Scientist: The target is a TetR/AcrR family transcriptional regulator from Sphingomonadaceae: MLVEKGLAASTIDCIAMRAGVAKGTFYHYFHDRAAMLEALRKRYSQHFADSVQAEMNVCDADDWQAQLDGWIAAVVREYGVSYALHDVIFHDPSVCHRNAMSEEAIVQNLAALLERGKSAGTWEIEDPLETAVCMFHGLHGLVDEAIVSGADPVRVAPRLSRLFANMLRAP

The starting minibinder is: SMSKAEKIEVGLQLLSLIKEVKEDFLAEKEAELAKDPDDEEAKEKIEIFKAMIPVADEEMAELEELQQ

Predicted starting complex, target first:
Amino acid sequence: MLVEKGLAASTIDCIAMRAGVAKGTFYHYFHDRAAMLEALRKRYSQHFADSVQAEMNVCDADDWQAQLDGWIAAVVREYGVSYALHDVIFHDPSVCHRNAMSEEAIVQNLAALLERGKSAGTWEIEDPLETAVCMFHGLHGLVDEAIVSGADPVRVAPRLSRLFANMLRAP
Amino acid sequence: SMSKAEKIEVGLQLLSLIKEVKEDFLAEKEAELAKDPDDEEAKEKIEIFKAMIPVADEEMAELEELQQ
């Protein structure tokens, strides 16, 4: 959205102006505006992944289901409080970076958990990374539906826990 | 469409993120200068980014007052 894109650009320009620095000089040190947005995206993604990993780390190391439930709850909570910031700095990330989700730290965290549960015999999974990508997109879609309808996105987490448990259950 | 309160909160989140990126960039340039102490471009970039950090802190404080 123009307003969202203008907000990020306006904030950066405001800082440069108040520091007495010409706007072009600021963007020169970051190469260009796209380079600045990429740095912001990277830092946002790292903060998001770190917060989620911290939630998983309070679970017992061999309780795969508790860690999955923790991952779900943390991702739902973090996205619920920061989706507007996400939209401002990413524009339309699902279109622009088709394979970006598989490279995202948060998806890699889930894939690593799925691999450990698979290796332990708890879950039957053909491809942990592919499954993690599907789970993240499914979570993202349900949280977005809650946000658009004005519902509390945190309420989606128990439903996702049940859906994902069914997905991972051995035949 | 975001409300005024939502715009202020997004602004605070964005400023905090911008400050962190500037601190990362500053640390990177300081490391480059340590490897080549005669790097005048790195020296100039360091000074500019140091001047910008207090401005971001002031902007954050102003937005926080609007929330109260």

Colleague: All structures here are modelled, so every effect on binding is a prediction, not a measurement.

Scientist: The binder's Leu17 rests against target Leu40, Arg43 and Tyr44, and its Glu58 forms a salt bridge with target Arg18. What is the net effect of phenylalanine in place of Leu17 and tyrosine in place of Glu58?

Colleague: A predicted loss in binding, so the starting design remains our reference. The mutant cannot be placed reliably on the target, leaving the cause uncertain; the ring at 17 may be too bulky.

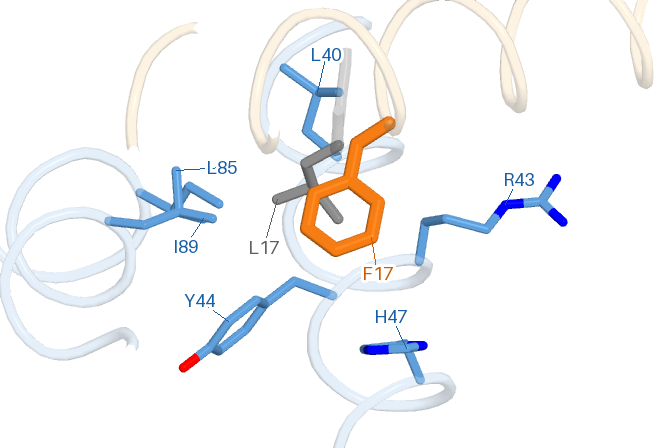
Phenylalanine (orange) in place of Leu17 (gray), with target residues including Leu40, Arg43 and Tyr44 (blue). Dashes in these pictures mark polar contacts in a single prediction; some don't hold up in repeat predictions, and the text doesn't count them.

Scientist: Binder Glu47 has no stable contact, while Glu59 pairs with target Arg18. Is lysine in place of Glu47, with methionine in place of Glu59, bad news?

Colleague: No, it's good news for predicted binding, and this becomes the reference. Met59 lies against target Cys14, Ile15 and Arg18, while Lys47 finds no partner. Nonpolar packing may outweigh the lost salt bridge, though neither replacement is tested alone.

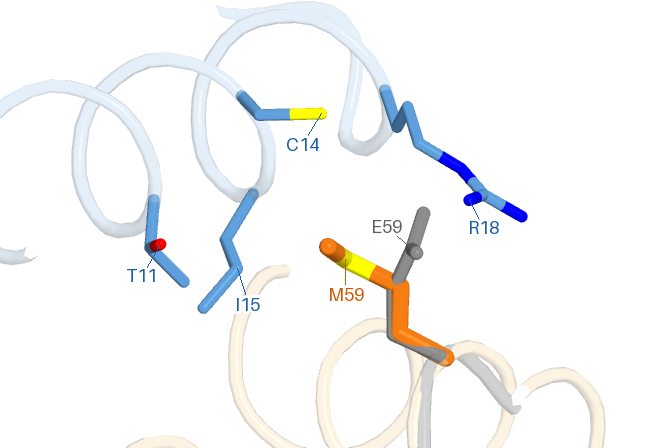
Methionine in place of Glu59, with target Cys14, Ile15 and Arg18.

Scientist: Binder Lys22 now touches target Met36, and Lys45 pairs with target Asp32. Do leucine in place of Lys22 and tyrosine in place of Lys45 tighten or loosen the complex?

Colleague: They tighten the modelled complex greatly, and both carry forward. Tyr45 leans on target Tyr29 and hydrogen-bonds to its backbone, while Leu22 grazes target Phe26. This aromatic patch probably prefers uncharged neighbours, but either replacement could be responsible.

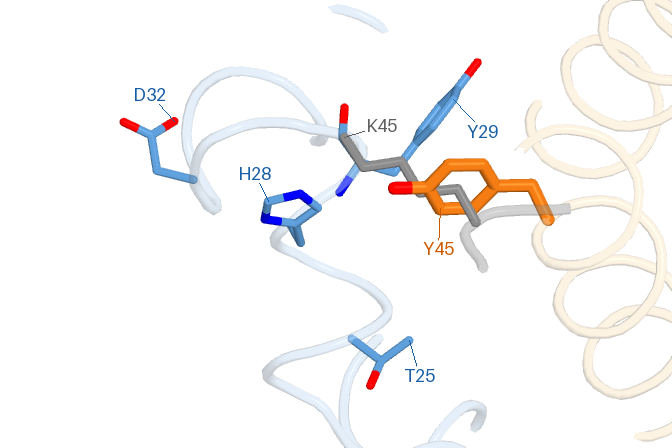
Tyrosine in place of Lys45, with target Tyr29 and Asp32.

Scientist: Binder Gln13 hydrogen-bonds to the target's Val81 backbone and touches its Leu85; Glu62 pairs with target Arg18. Does binding survive arginine in place of Gln13 and leucine in place of Glu62?

Colleague: Yes, essentially intact in the prediction, and the reference stays. Arg13 keeps target Leu85 and pairs with target Glu78, while Leu62 only brushes Arg18. The new salt bridge may offset the lost bonds.

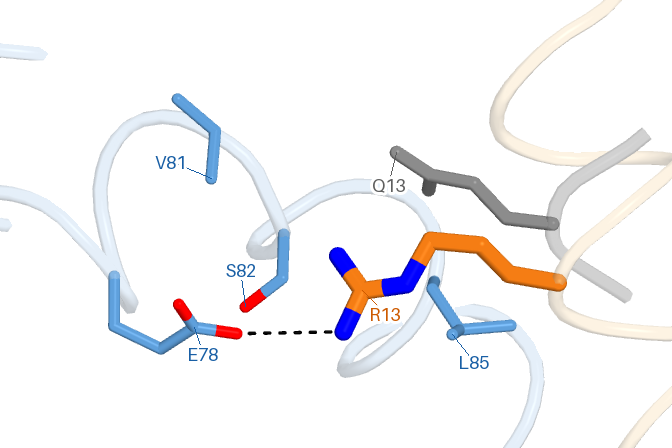
Arginine in place of Gln13, with target Glu78, Val81 and Leu85.

Scientist: Binder Glu58 and Glu62 both pair with target Arg18. With tyrosine in place of Glu58 and arginine in place of Glu62, would the binder lose grip?

Colleague: No, its predicted grip is similar, and neither is kept. Tyr58 lies against Arg18, while Arg62 has no lasting contact, so those salt bridges seem dispensable. Tolerance of Tyr58 also points to Phe17 as the likelier problem in the first mutant.

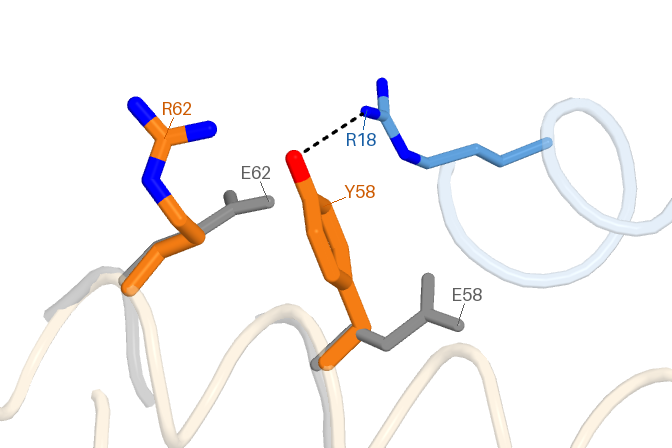
Tyrosine in place of Glu58 and arginine in place of Glu62, with target Arg18.

Scientist: Binder Phe49 touches target Tyr29, and Met52 sits against target Ile15, Ala16 and Phe26. What do tyrosine in place of Phe49 and isoleucine in place of Met52 do to the complex's strength?

Colleague: They weaken it in the model, and are dropped. Tyr49 meets target Tyr29 and Phe30, hydrogen-bonding to the former's backbone. Ile52 shifts to the target's Val21, Phe26 and Phe30. Its shorter, branched chain may be unable to reach Ile15 and Ala16.

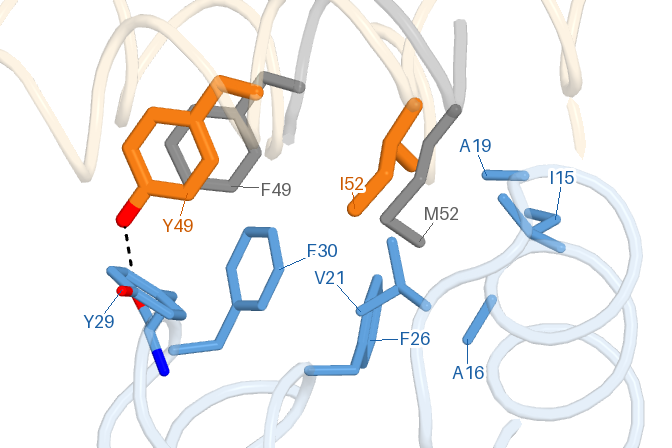
Isoleucine in place of Met52 and tyrosine in place of Phe49, with target Ile15, Phe26, Tyr29 and Phe30.

Scientist: Binder Phe25 touches target Tyr29, Phe30 and Ala39, and Tyr45 packs and hydrogen-bonds with that same Tyr29. What is the net effect of leucine in place of Phe25 and phenylalanine in place of Tyr45?

Colleague: No net effect is predicted, so the reference stands. Leu25 retains Tyr29 and Phe30, and Phe45 still meets Tyr29, suggesting that the ring at 45 matters more than its hydroxyl.

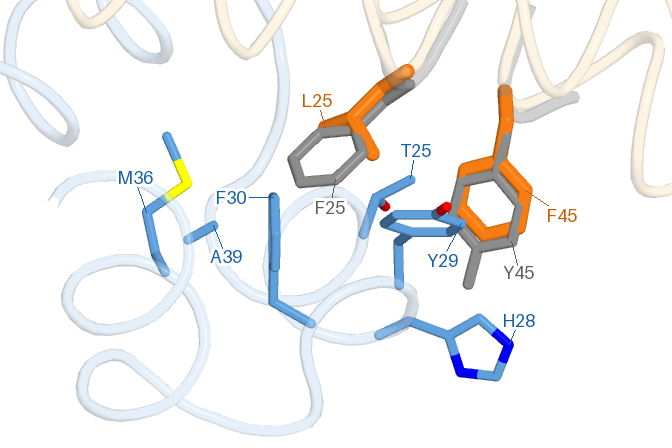
Leucine in place of Phe25 and phenylalanine in place of Tyr45, with target Tyr29, Phe30 and Ala39.

Scientist: Binder Val10 touches target Ala84, and Leu15 touches target Thr11 and Ile15. Is leucine in place of Val10, with asparagine in place of Leu15, bad news?

Colleague: No, the prediction is good news, and both join the reference. Leu10 reaches target Leu7, Ala84, Leu85 and Val88, while Asn15 only skims its old neighbours. The longer chain at 10 plausibly fills a hydrophobic hollow, though its contribution isn't isolated.

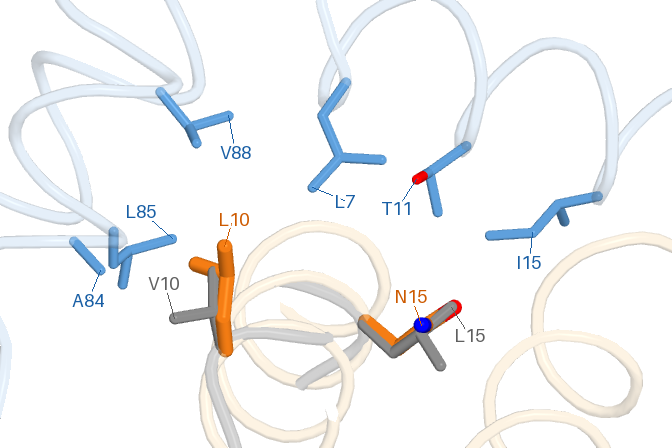
Leucine in place of Val10 and asparagine in place of Leu15, with target Leu7, Thr11, Leu85 and Val88.

Scientist: Binder Glu6 grazes target Tyr83; Glu20 forms a salt bridge with target Arg43 and a hydrogen bond with target His47. Does glutamine in place of each tighten or loosen the complex?

Colleague: Neither; the modelled strength holds, as does the reference. Gln6 still grazes Tyr83. Gln20 loses His47 but hydrogen-bonds to Arg43, so a neutral polar partner seems sufficient.

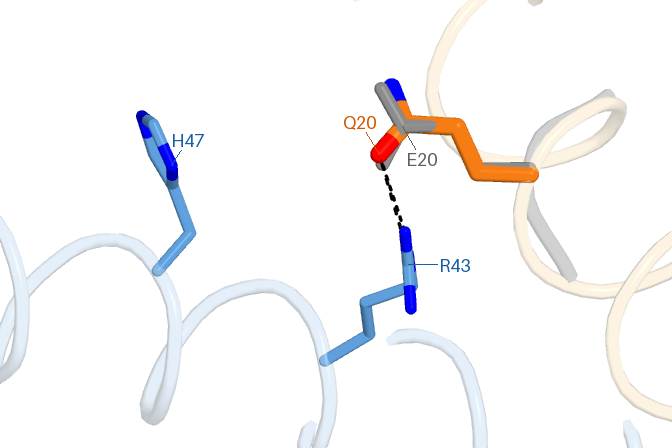
Glutamine in place of Glu20, with target Arg43 and His47.

Scientist: Binder Lys29 has no stable contact, while Tyr45 engages target Tyr29. Does binding survive threonine in place of Lys29 and histidine in place of Tyr45?

Colleague: Yes, predicted binding is about the same, and neither is adopted. Thr29 stays unengaged. His45 rests on Tyr29 without the hydrogen bond, again suggesting that a ring is enough.

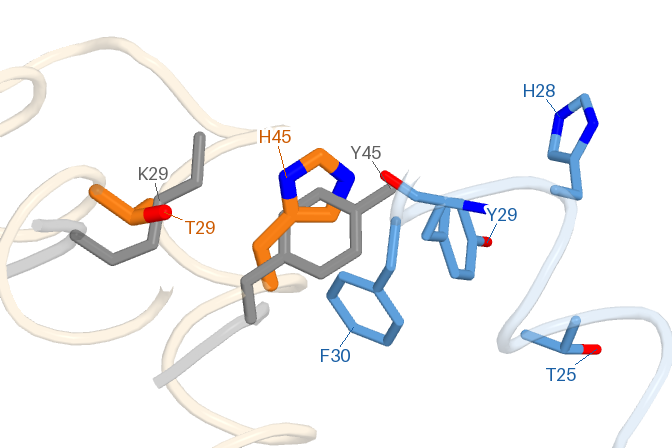
Histidine in place of Tyr45 and threonine in place of Lys29, with target His28, Tyr29 and Phe30.

Scientist: Binder Asp24 pairs with target Arg43, and Phe49 now lacks a steady partner. Would glutamate in place of Asp24 and tyrosine in place of Phe49 cost any grip?

Colleague: No, the computed grip holds, and the reference stays. Glu24 preserves the salt bridge; Tyr49 hydrogen-bonds to target Asp32 and touches target Met36, while binder Leu17 loses some packing. With Tyr49 tolerated here, Ile52 better explains the earlier loss.

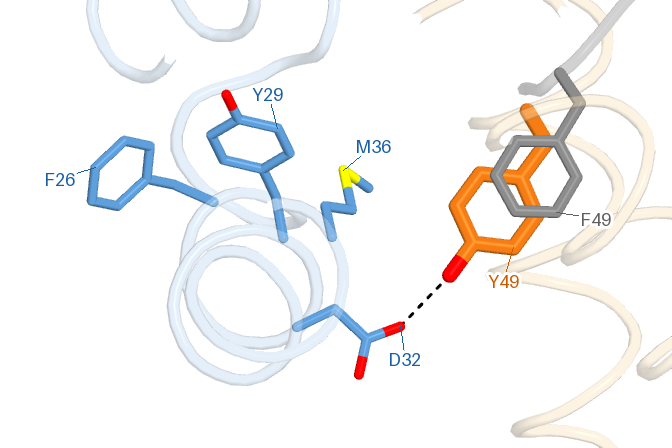
Tyrosine in place of Phe49, with target Asp32 and Met36.

Scientist: Binder Leu22 brushes target Phe26, and Met59 touches target Cys14 and Ile15. What does phenylalanine in place of each do to the complex's strength?

Colleague: Nothing notable in the model, so neither is kept. Phe22 reaches target Ile12, Ile15 and Phe26, and Phe59 covers target Cys14, Ile15 and Arg18. The contacts don't explain why this extra packing brings no gain.

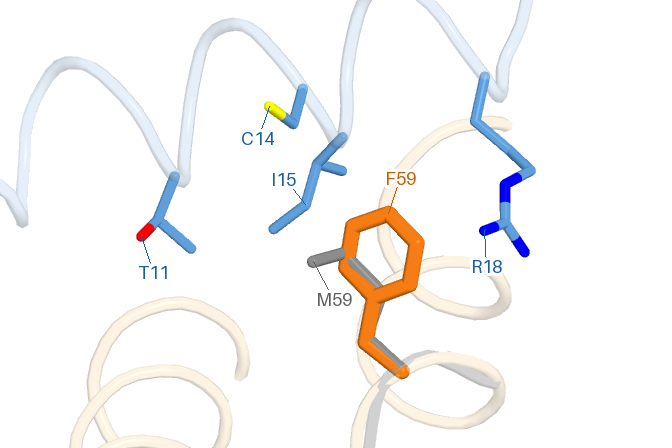
Phenylalanine in place of Met59, with target Cys14, Ile15 and Arg18.

Scientist: Binder Leu14 nestles among target Leu7, Ala8, Thr11 and Leu85, while Glu58 pairs with target Arg18. What is the net effect of lysine in place of Leu14 and leucine in place of Glu58?

Colleague: A large predicted loss, and the mutant is discarded. Lys14 retains only Leu85, binder Leu10 loses target Leu7 and Val88, and Leu58 hardly reaches Arg18. Since the salt bridge seemed dispensable, the likelier cause is putting a charge in a hydrophobic site.

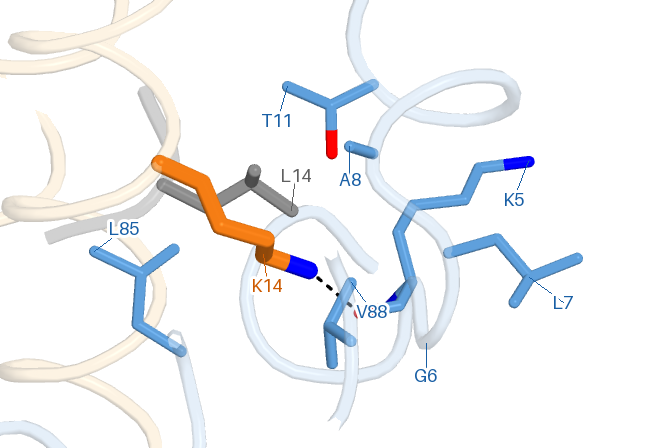
Lysine in place of Leu14, with target Leu7, Ala8, Thr11 and Leu85.

Scientist: Binder Leu14 occupies that same site, and Leu17 contacts target Leu40, Arg43, Tyr44, Leu85 and Ile89. Is methionine in place of Leu14, with valine in place of Leu17, bad news?

Colleague: Yes, it's bad news for predicted binding, so both leucines stay. Met14 keeps the old partners and adds target Val88, but Val17 reaches only Leu40 and Arg43. Valine is probably too short to fill its pocket.

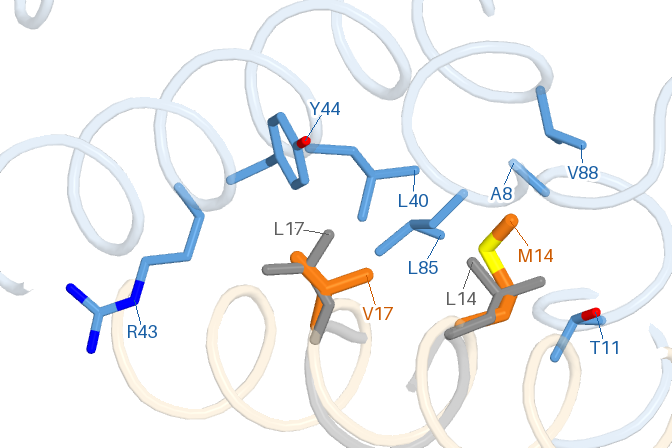
Methionine in place of Leu14 and valine in place of Leu17, with target Thr11, Leu40, Tyr44 and Leu85.

Scientist: Binder Gln13 engages the target's Val81 backbone and Leu85; Lys29 has no regular partner. Do glutamate in place of Gln13 and serine in place of Lys29 tighten or loosen the complex?

Colleague: Neither, in the model, and the reference is unchanged. Glu13 merely skims Leu85, and Ser29 skims target Tyr29. Binder positions 13 and 45 both lose their hydrogen bonds to target backbone, which suggests those bonds contribute little.

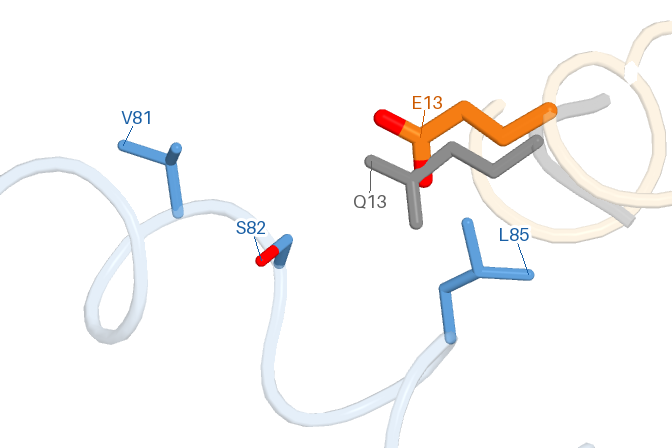
Glutamate in place of Gln13, with target Val81, Ser82 and Leu85.

Scientist: The binder's Val21 touches target Met36, Ala39, Leu40 and Arg43, and its Glu58 pairs with target Arg18. Does binding survive threonine in place of Val21 and aspartate in place of Glu58?

Colleague: Yes, it is predicted to remain intact, though neither carries forward. Thr21 keeps Ala39 and Leu40, perhaps because it resembles valine in shape. The shorter Asp58 gives up the salt bridge without evident cost.

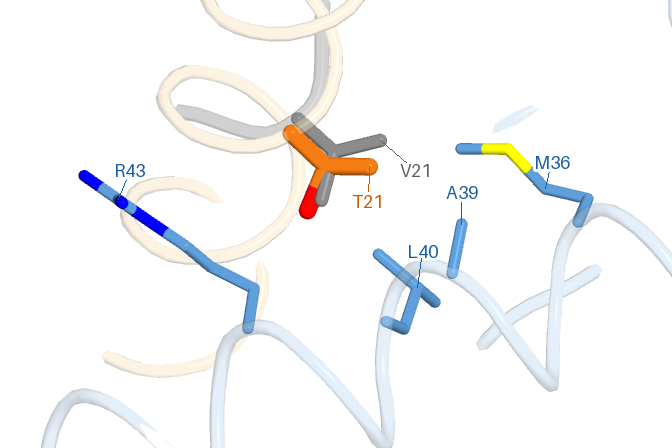
Threonine in place of binder Val21, with target Met36, Ala39, Leu40 and Arg43.

Scientist: Binder Met2 touches target Ala84, and Met52 fits among target Ile15, Ala16, Ala19 and Phe26. With valine in place of Met2 and tryptophan in place of Met52, would the binder lose grip?

Colleague: Yes, its predicted grip loosens sharply, so the reference stands. Val2 loses contact. Trp52 meets the target's Ile12, Ile15, Ala16, Val21 and Tyr29, while binder Leu17, Tyr45 and Ile48 lose interactions. The bulky ring may disturb how both helices sit, although Val2 could contribute.

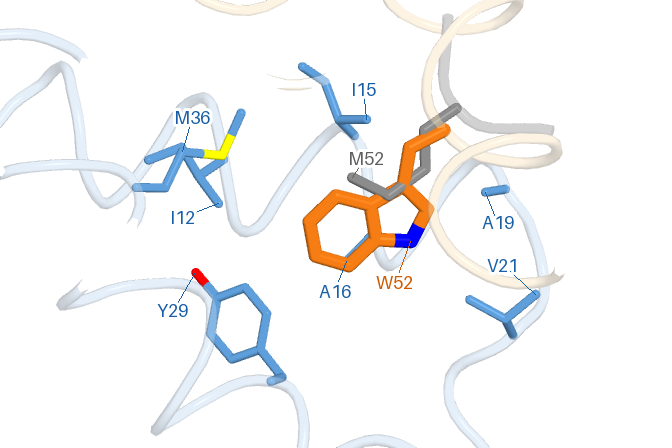
Tryptophan in place of Met52, with target Ile12, Ile15, Val21 and Tyr29.

Scientist: Binder Glu28 makes no lasting contact, and Met52 fills that same pocket. What do proline in place of Glu28 and phenylalanine in place of Met52 do to the complex's strength?

Colleague: They weaken it in the prediction, and neither is kept. Phe52 retains methionine's partners and adds target Val21, but binder Leu17 loses target Ile89 and Tyr45 loses its hydrogen bond. The rigid ring may fit poorly, or proline may distort the first helix.

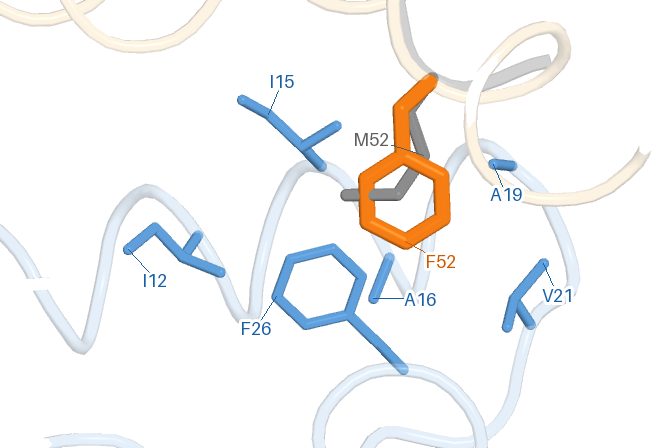
Phenylalanine in place of Met52, with target Ile15, Ala19, Val21 and Phe26.

Scientist: Which design comes out best?

Colleague: The one carrying Leu10, Asn15, Leu22, Tyr45, Lys47 and Met59, predicted to bind far better than the start: SMSKAEKIELGLQLNSLIKEVLEDFLAEKEAELAKDPDDEEAKEYIKIFKAMIPVADEMMAELEELQQ

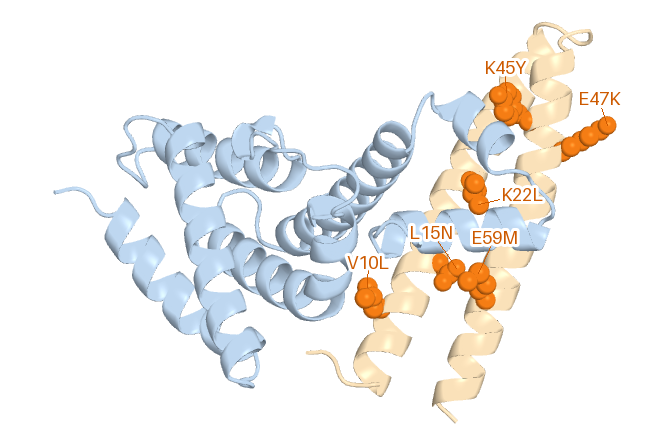
The final complex, with the target pale blue, the binder pale orange and side chains that differ from the start as orange spheres.

Scientist: What does this target want from a binder?

Colleague: The predictions favor well-fitted hydrophobic side chains, although paired replacements make each assignment an inference. On the binder's first helix, that means leucines at 10 and 14 against target Leu7 and Leu85, and leucine at 17 against target Leu40 and Tyr44. On the second, they favor an aromatic ring at 45 beside target Tyr29, flexible methionine at 52 between target Ile15 and Phe26, and methionine or phenylalanine at 59 over target Cys14 and Ile15.

Polar contacts from binder positions 13, 20, 58 and 62 appear negotiable, and extra contacts alone guarantee nothing. The predictions argue against a charge at 14, a smaller or bulkier residue at 17, branched or aromatic side chains at 52, and possibly proline within a helix.